Biochemist: The target is a subtilisin inhibitor domain-containing protein from Crossiella.

Target sequence: MRQRLFATAAFTALFCVTGLTGLTSNAEPAQSSRLTLTIAQGEDPTPVAYRRTLTCQPPGGDHPRAVPACADLTRANGDFRRLPGDPLNPGCPRDYRPVTVTARGHWQGSPIRFQHTYANQCVLQATTGPVFDIQP

Starting nanobody, numbered sequentially along the chain: QVQLQESGGGLVEAGGSLRLSCLGSGLDFSYYAMGWFRQAPGKEREFVASITASGYTTNYADSVKGRFTISRDNAKNTVYLQMSSLKPEDTAVYYCAGATTDGDIVWGQGTQVTVSS

Predicted complex (target, then binder):
């Protein structure tokens, strides 16, 4: 039940030069993704405690776990309600120390506006895996 | 190939302490959540502790909370389980586990912990 993480097919940006050198990187990545992810303490999405930018196709932004986060979002087809989460599935305590997350921006051109309050940090991690693993 | 190798198990008296280590190879630990599981004879493997890739969030089974501490050193590709106030009920084979982004779990081979009364 073990798989190597396949490298995201980062198309090598070929410079196509109108002129004398190879392909330029002028072509915009069609259907790239840019998301702002936030975590706030409590049941409200503000004040924001942590904020990260995640880009995908290719993975990037200041998200500390961009590669696995983009892989999970690709498997979920951009649907934050269908994230695979943490396969270790630890069974979370029942204490209520809520955290509220948001995701806003675009996934492969489609707008994203997601907000959810998780009962505690364990439930957040178990449900969202690397996607909301954005705290220092 | 990703491999996980546990060490640090052994025999210890009740009330004692042990530290387990899990060394990974073929994997950049900074990208992956890690955990510890255990299996006593005739029982199913049960969750013990987990830690996010960043180390920011940890989680523990109720039976070990307050006695065990999971930590990680990503520069050494190592995850630790510090076990304190050990009880005979903690006797088990302890397995390190890594959660990959493909939804798979990589398991170590296990290390025996035996707590004598």
């Amino acid at each position: 039940m073990r798989q190597r993480l396949f490298a995201t097919a980062a198309f090598t940006a070929l410079f196509c030069v109108t002129g004398l050198t190879g392909l330029t990187s002028n072509a915009e990545p069609a259907q790239s993704s840019r998301l702002t992810l936030t975590i706030a303490q409590g049941e409200d999405p503000t004040p924001v405690a942590y904020r990260r930018t995640l880009t995908c196709q290719p993975p990037g932004g200041d998200h500390p776990r961009a590669v696995p986060a983009c892989a999970d979002l690709t498997r979920a087809n951009g649907d934050f309600r269908r994230l695979p989460g943490d396969p270790l599935n630890p069974g979370c305590p029942r204490d209520y120390r809520p955290v509220t997350v948001t995701a806003r921006g675009h996934w492969q051109g489609s707008p994203i506006r997601f907000q959810h309050t998780y009962a505690n940090q364990c439930v957040l991690q178990a449900t969202t895996g690397p996607v909301f693993d954005i705290q220092p | 190939q990703v491999q996980l190798q546990e060490s640090g198990g052994g025999l210890v008296e009740a009330g004692g302490s042990l530290r387990l280590s899990c060394l990974g190879s073929g994997l950049d630990f900074s990208y992956y959540a890690m955990g510890w599981f255990r299996q006593a004879p005739g029982k199913e493997r049960e969750f013990v502790a987990s830690i996010t890739a960043s180390g920011y969030t940890t989680n523990y089974a109720d039976s070990v909370k307050g006695r065990f501490t999971i930590s990680r050193d990503n520069a050494k590709n190592t995850v630790y389980l510090q076990m304190s106030s050990l009880k005979p009920e903690d006797t088990a084979v302890y397995y390190c586990a890594g959660a990959t982004t493909d939804g798979d779990i990589v398991w170590g081979q296990g290390t025996q912990v035996t707590v004598s009364s």

All structures and outcomes here come from computation rather than from measurements at the bench. How does N59D+D102F+V106K fare?

Structural biologist: It ranks worse than the starting design. The binder's Asn59, in CDR2, originally rests against the target's Cys122, while in CDR3 Asp102 grazes the target's Arg75 and Val106 has no stable partner. The variant cannot be placed reliably, so its contacts are unknown and no single edit can be blamed.

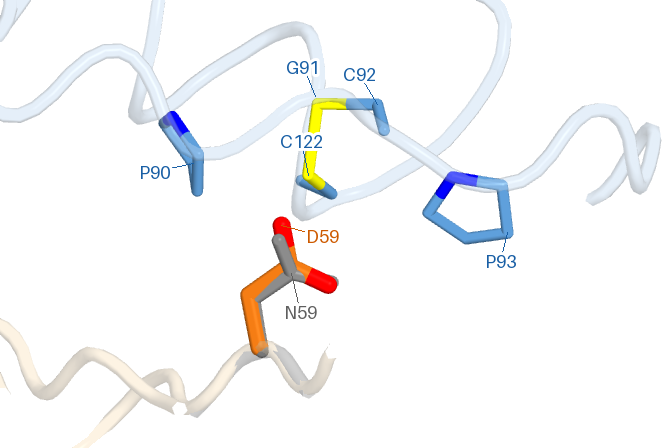
N59D is laid onto the earlier pose near the target's Pro90, Gly91 and Cys122, with the old side chain gray, the new one orange and target residues blue. Here and below, any dashes link polar atoms that lie close in one sampled model; a bond that most other predictions lack is treated as absent in the text.

Biochemist: What about V106I alone?

Structural biologist: The ranking is essentially unchanged. Neither valine nor isoleucine at this CDR3 position keeps hold of the target, so the extra carbon presumably has nothing to meet.

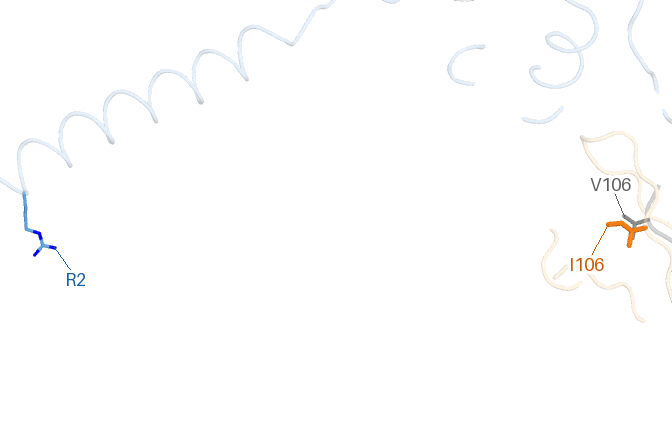
V106I is shown with the target's Arg2.

Biochemist: And N59Y, in CDR2?

Structural biologist: It underperforms in silico, so the starting sequence remains the working design. Where asparagine lies against the target's Cys122, tyrosine yields no trustworthy pose. The ring may be too bulky there, though no structure confirms that.

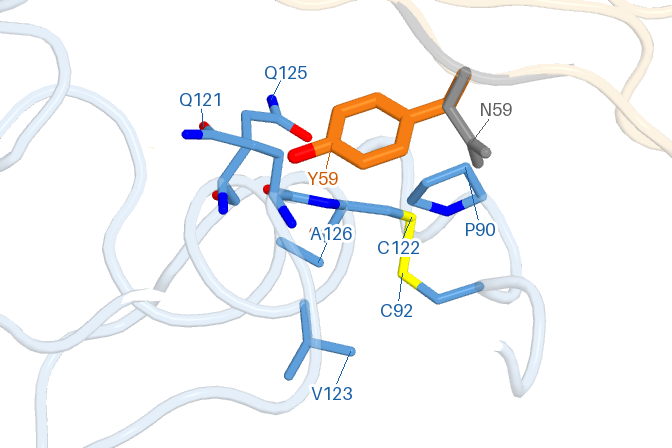
N59Y is laid onto the earlier pose near the target's Pro90, Cys122 and Gln125.

Biochemist: What does D104G do in CDR3?

Structural biologist: It is predicted to bind better and becomes the working design. Aspartate and glycine both only brush the target's Pro87, so contacts don't explain the gain. Shedding a charge or freeing the loop's backbone might help.

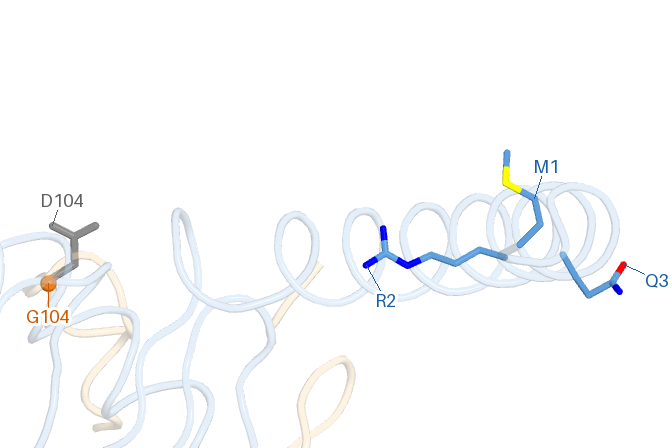
D104G is shown with the target's Met1, Arg2 and Gln3.

Biochemist: How about S50T, in CDR2?

Structural biologist: It outperforms the working design in silico by a wide margin and is carried forward. Ser50 has no lasting contact, whereas Thr50 packs against the target's Asn89. The binder's Asn59 also gains hydrogen bonds to Asn89 and to the backbone of the target's Gly91. Threonine keeps the hydroxyl and adds a methyl group, which plausibly fills a gap and settles this target loop against Asn59.

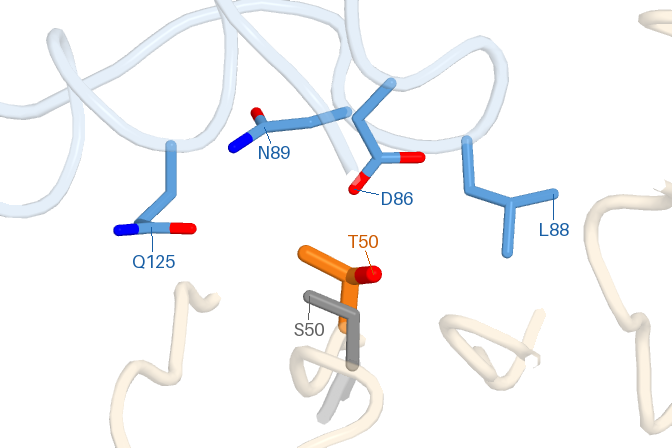
S50T is shown with the target's Asp86, Leu88, Asn89 and Gln125.

Biochemist: What happens with Y31S+A33S+Y56V?

Structural biologist: The variant ranks better, and all three edits join the working design. In CDR1, Tyr31 covers the target's Arg65, Val67 and Pro68, while serine retains only Pro68. Ala33 skims the target's Asp86 and Leu88, but Ser33 hydrogen-bonds to Asp86. In CDR2, Val56 keeps the tyrosine's contact with the target's Gln135 and gives up Gln121. A hydroxyl facing a carboxylate is an attractive explanation, but the edits come together and share the credit.

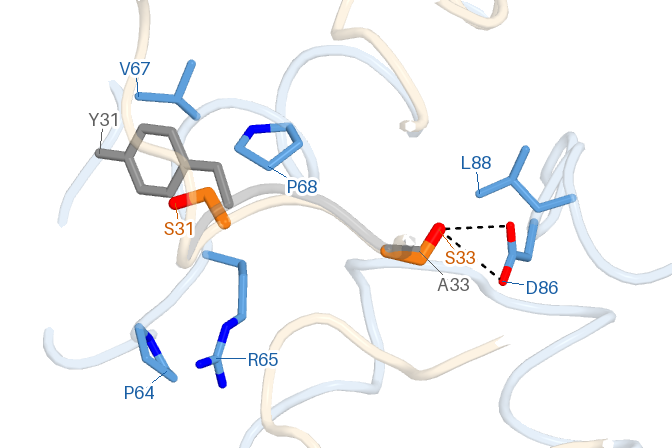
Y31S and A33S are shown with the target's Arg65, Val67, Pro68, Asp86 and Leu88.

Biochemist: Where does S30W+G103Y+I105L land?

Structural biologist: It ranks far worse. In the working design, the backbone of CDR1's Ser30 hydrogen-bonds to the target's Arg65. In CDR3, Gly103 lightly touches the target's Arg75 and Pro87, and Ile105 sits against Pro87 and Leu88. The variant has no dependable pose, so crowding by the new rings is only a guess.

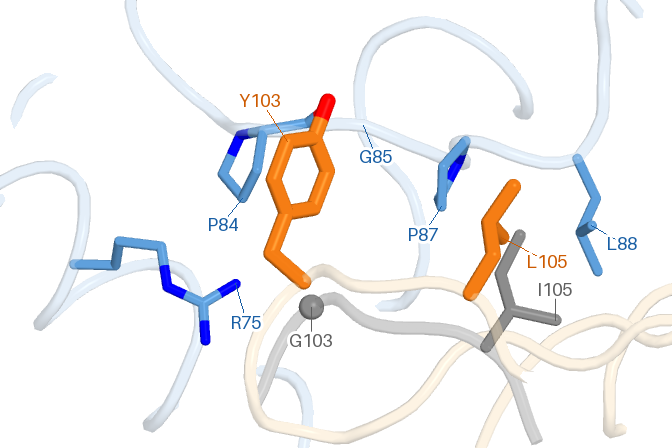
G103Y and I105L are shown with the target's Arg75, Pro87 and Leu88.

Biochemist: And S30Y+S54E+N59F?

Structural biologist: It is predicted to bind much worse. Tyr30 loses the backbone bond to the target's Arg65, which the binder's Ser31 picks up. In CDR2, Ser54 hydrogen-bonds to the target's Asp133 through both backbone and side chain, whereas Glu54 lies against Pro64 instead, perhaps repelled by the aspartate. Phe59 meets the target's Gln121, Cys122 and Gln125 but cannot make asparagine's bonds to Asn89 and Gly91. The binder's Thr50, Ala53 and Val56 lose contacts too. Lost polar pairing probably matters, though the blame cannot be divided.

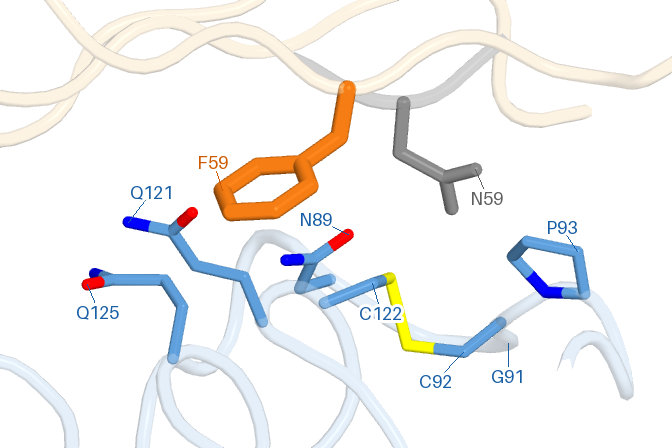
N59F is shown with the target's Asn89, Gly91, Gln121, Cys122 and Gln125.

Biochemist: What comes of A53P, in CDR2?

Structural biologist: It underperforms heavily in silico. Proline still packs against the target's Arg65, but alanine's backbone hydrogen bond to Asp133 disappears, as does the one from the binder's Ser54. Proline has no amide hydrogen to donate and restricts the backbone, so it likely spoils the turn that holds this carboxylate. The binder's Tyr32 also leaves the target's Pro68, although Ala99 gains contact with Leu88.

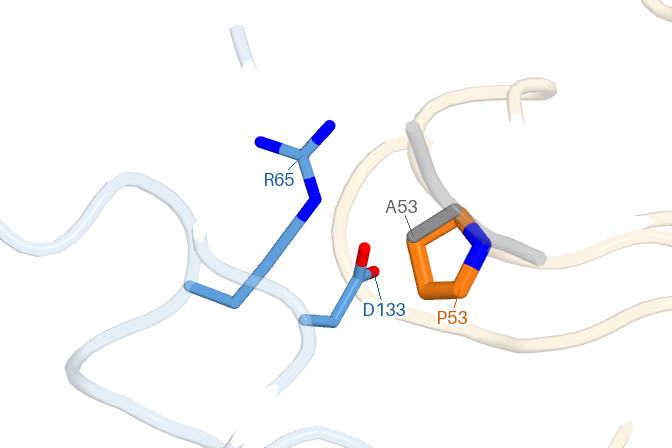
A53P is shown with the target's Arg65 and Asp133.

Biochemist: How does S54V compare, one position along?

Structural biologist: It ranks far below the working design. Serine hydrogen-bonds to the target's Asp133 and touches Gln135, while valine merely leans on Asp133 and Pro136. The binder's Tyr32, Thr50 and Thr57 lose packing, although Ala99 and Thr101 gain some. With the glutamate variant, this suggests that Asp133 needs a small hydrogen-bond donor opposite it.

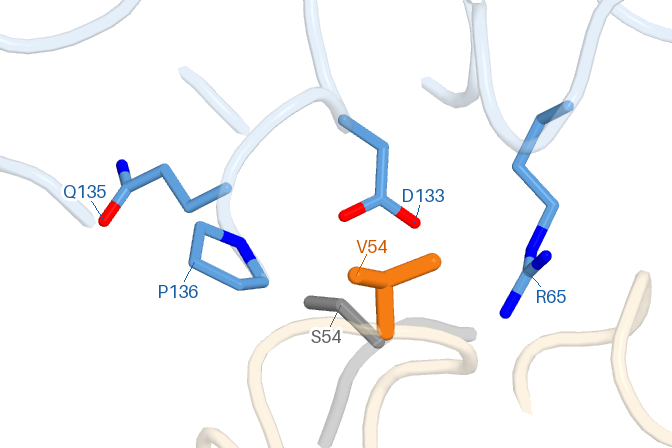
S54V is shown with the target's Arg65, Asp133, Gln135 and Pro136.

Biochemist: What is the result for S31L+T57R+A99G?

Structural biologist: Predicted binding is much worse. Leu31 keeps the target's Pro68 and adds packing and a backbone bond with Arg65. In CDR2, Thr57 nestles against the target's Gln121, Cys122 and Gln125; arginine keeps only Gln121 and forms a salt bridge with Asp133. In CDR3, Gly99 lacks the methyl that rests on the target's Pro87. The binder's Ala53 loses its bond to Asp133, Phe37 lets go of Leu88, and Thr50 shifts from Asn89 to Leu88. A new salt bridge is no guarantee of a gain.

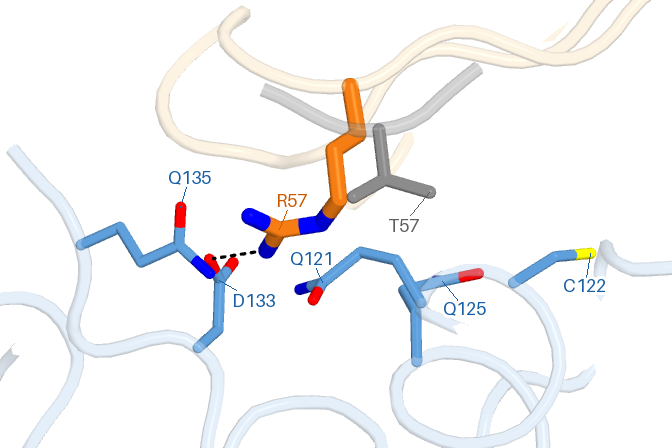
T57R is shown with the target's Gln121, Cys122, Gln125 and Asp133.

Biochemist: And S31M, in CDR1?

Structural biologist: It ranks about level and is not kept. Methionine spreads over the target's Arg65, Val67 and Pro68, where serine touches only Pro68. Extra coverage of this patch seems to bring little.

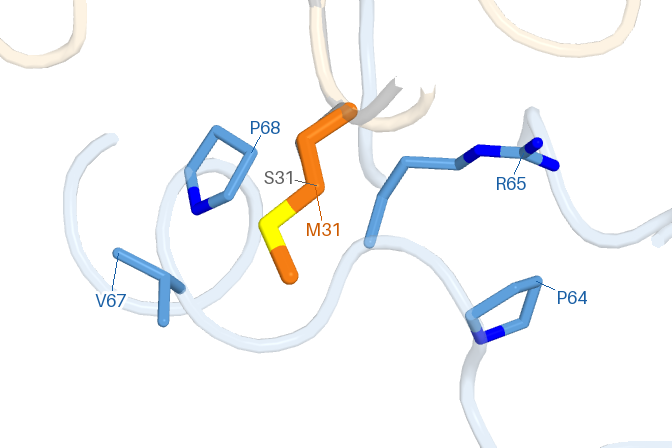
S31M is shown with the target's Pro64, Arg65, Val67 and Pro68.

Biochemist: What about T58A+D102R+G103R?

Structural biologist: In silico, it underperforms badly. Position 58 in CDR2 has no regular contact either way, and Arg102 loses aspartate's glancing touch on the target's Arg75. Unlike the barely engaged glycine, Arg103 presses against the target's Arg75 and Pro84, bringing positive charges together. The binder's Phe37 also loses Leu88, and Thr57 loses Cys122 and Gln125. Repulsion is a plausible cause, though it isn't tested separately.

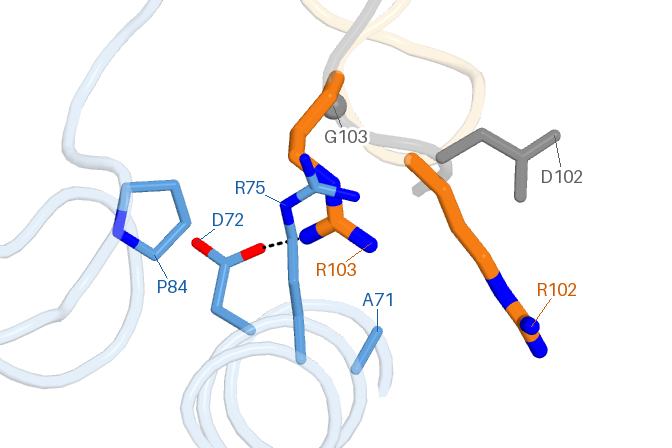
G103R and D102R are shown with the target's Asp72, Arg75 and Pro84.

Biochemist: How does T57R do by itself?

Structural biologist: It ranks much worse. Arginine again keeps the target's Gln121 and loses Cys122 and Gln125, this time without a salt bridge. The binder's Tyr32, Ser33 and Thr50 lose their holds on Pro68, Asp86 and Asn89, while Ser31, Thr101 and Asp102 gain contacts. The long side chain appears to fit threonine's niche poorly and shift the interface, and it may account for much of the earlier combination's loss.

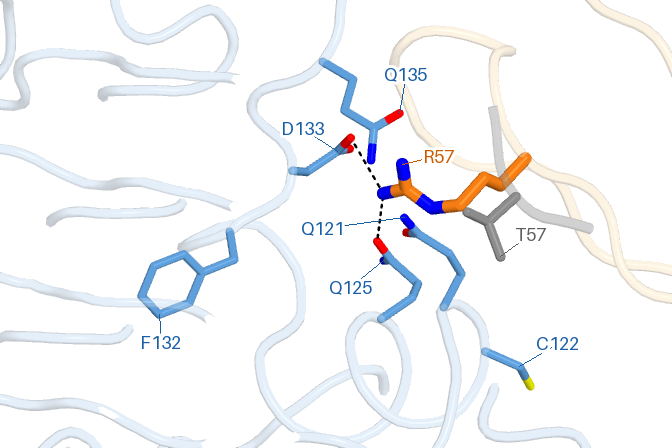
T57R is shown with the target's Gln121, Cys122, Gln125 and Asp133.

Biochemist: What does S31N+T50P+T101N give?

Structural biologist: A variant predicted to bind far worse. Asn31 still meets the target's Pro68, and Pro50 still meets Asn89. In CDR3, Thr101 grazes the target's Ala71, while Asn101 makes a backbone bond to Arg75. The losses lie elsewhere: the binder's Val56 leaves Gln135, and Thr57 leaves Gln121 and Cys122. Proline may distort the strand leading into CDR2, but that edit is not isolated.

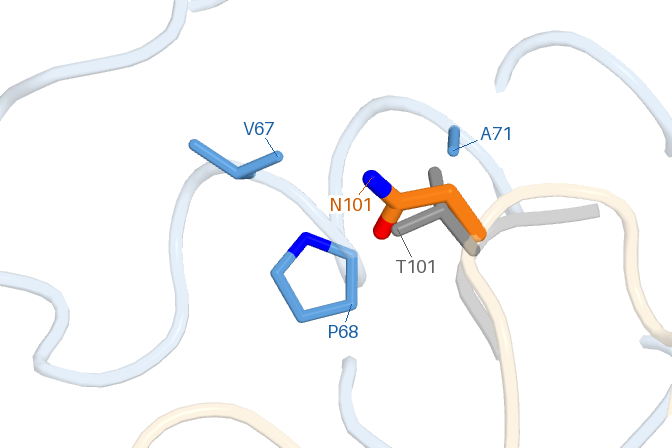
T101N is shown with the target's Val67, Pro68 and Ala71.

Biochemist: And M34V, in CDR1?

Structural biologist: It performs about the same in silico and is set aside. Both residues make only slight contact with the target's Leu88. This side chain usually points into a nanobody's core, which would fit the indifference.

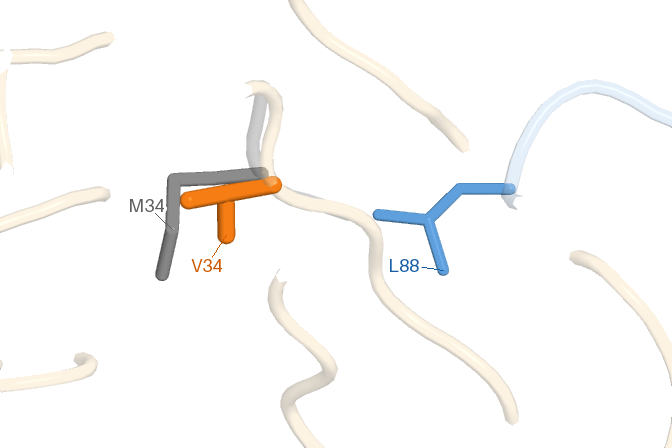
M34V is shown with the target's Leu88.

Biochemist: How does T52D fare, in CDR2?

Structural biologist: It ranks worse. Aspartate keeps threonine's contact with the target's Gln125 but also comes up against Asp133. The binder's Ser54 loses its backbone bond to Asp133, and Thr57 loses Cys122. Repulsion between the carboxylates likely unsettles the loop.

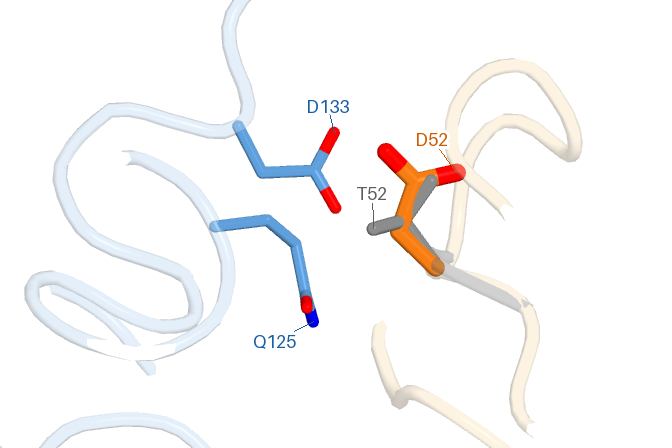
T52D is shown with the target's Gln125 and Asp133.

Biochemist: What about S30R+G104P+I105M?

Structural biologist: It underperforms by a large margin in silico. No credible pose emerges, so the fate of Ser30's bond to the target's Arg65, Gly104's light touch on Pro87 and Ile105's packing against Pro87 and Leu88 is unknown. Arginine near Arg65 or a stiffened CDR3 could each contribute.

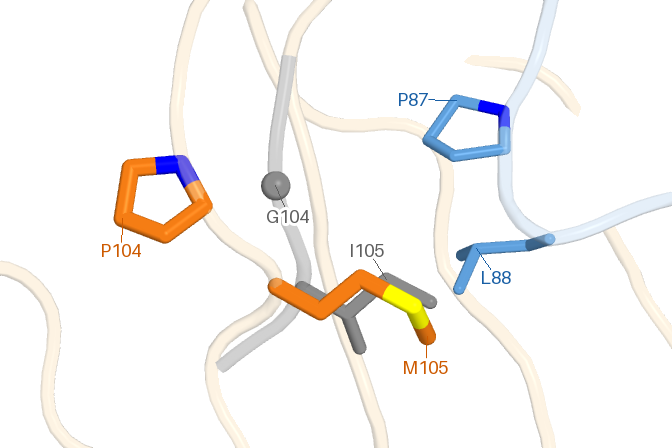
I105M and G104P are laid onto the earlier pose beside the target's Pro87 and Leu88.

Biochemist: Which design comes out best overall?

Structural biologist: The one carrying Y31S+A33S+S50T+Y56V+D104G. It ranks far better than the start, and its interface is predicted with confidence.

Its sequence: QVQLQESGGGLVEAGGSLRLSCLGSGLDFSSYSMGWFRQAPGKEREFVATITASGVTTNYADSVKGRFTISRDNAKNTVYLQMSSLKPEDTAVYYCAGATTDGGIVWGQGTQVTVSS

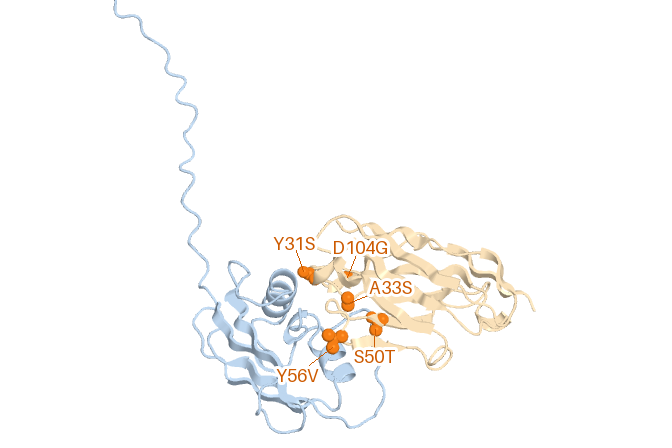
The whole final complex is shown with the target pale blue, the binder pale orange and the side chains that differ from the start as orange spheres.

Biochemist: So what does this target want from a binder?

Structural biologist: The predictions favor compact, uncharged side chains in CDR2. The target's Asp133 is best served by the backbone of Ala53 and a serine at 54, with a neutral Thr52 nearby. Thr57 fits against Gln121, Cys122 and Gln125. Threonine at 50, the largest single gain, works with Asn59 to hold the target's Asn89 and Gly91.

Around that core, the favored design pairs Ser33 with the target's Asp86 and Ser30's backbone with Arg65. Its nonpolar Ala99, Ile105 and framework Phe37 and Phe47 cover the target's Pro87, Leu88 and Pro90. Glycine is preferred over aspartate at 104, while 31, 34 and 106 tolerate some variation.

The predictions argue against proline at 53, valine at 54, arginine at 57, an aromatic ring at 59 and acidic residues near the target's Asp133. More tentatively, they disfavor positive charge facing its Arg75. Added contacts seem to count for little when they cost the existing hydrogen bonds.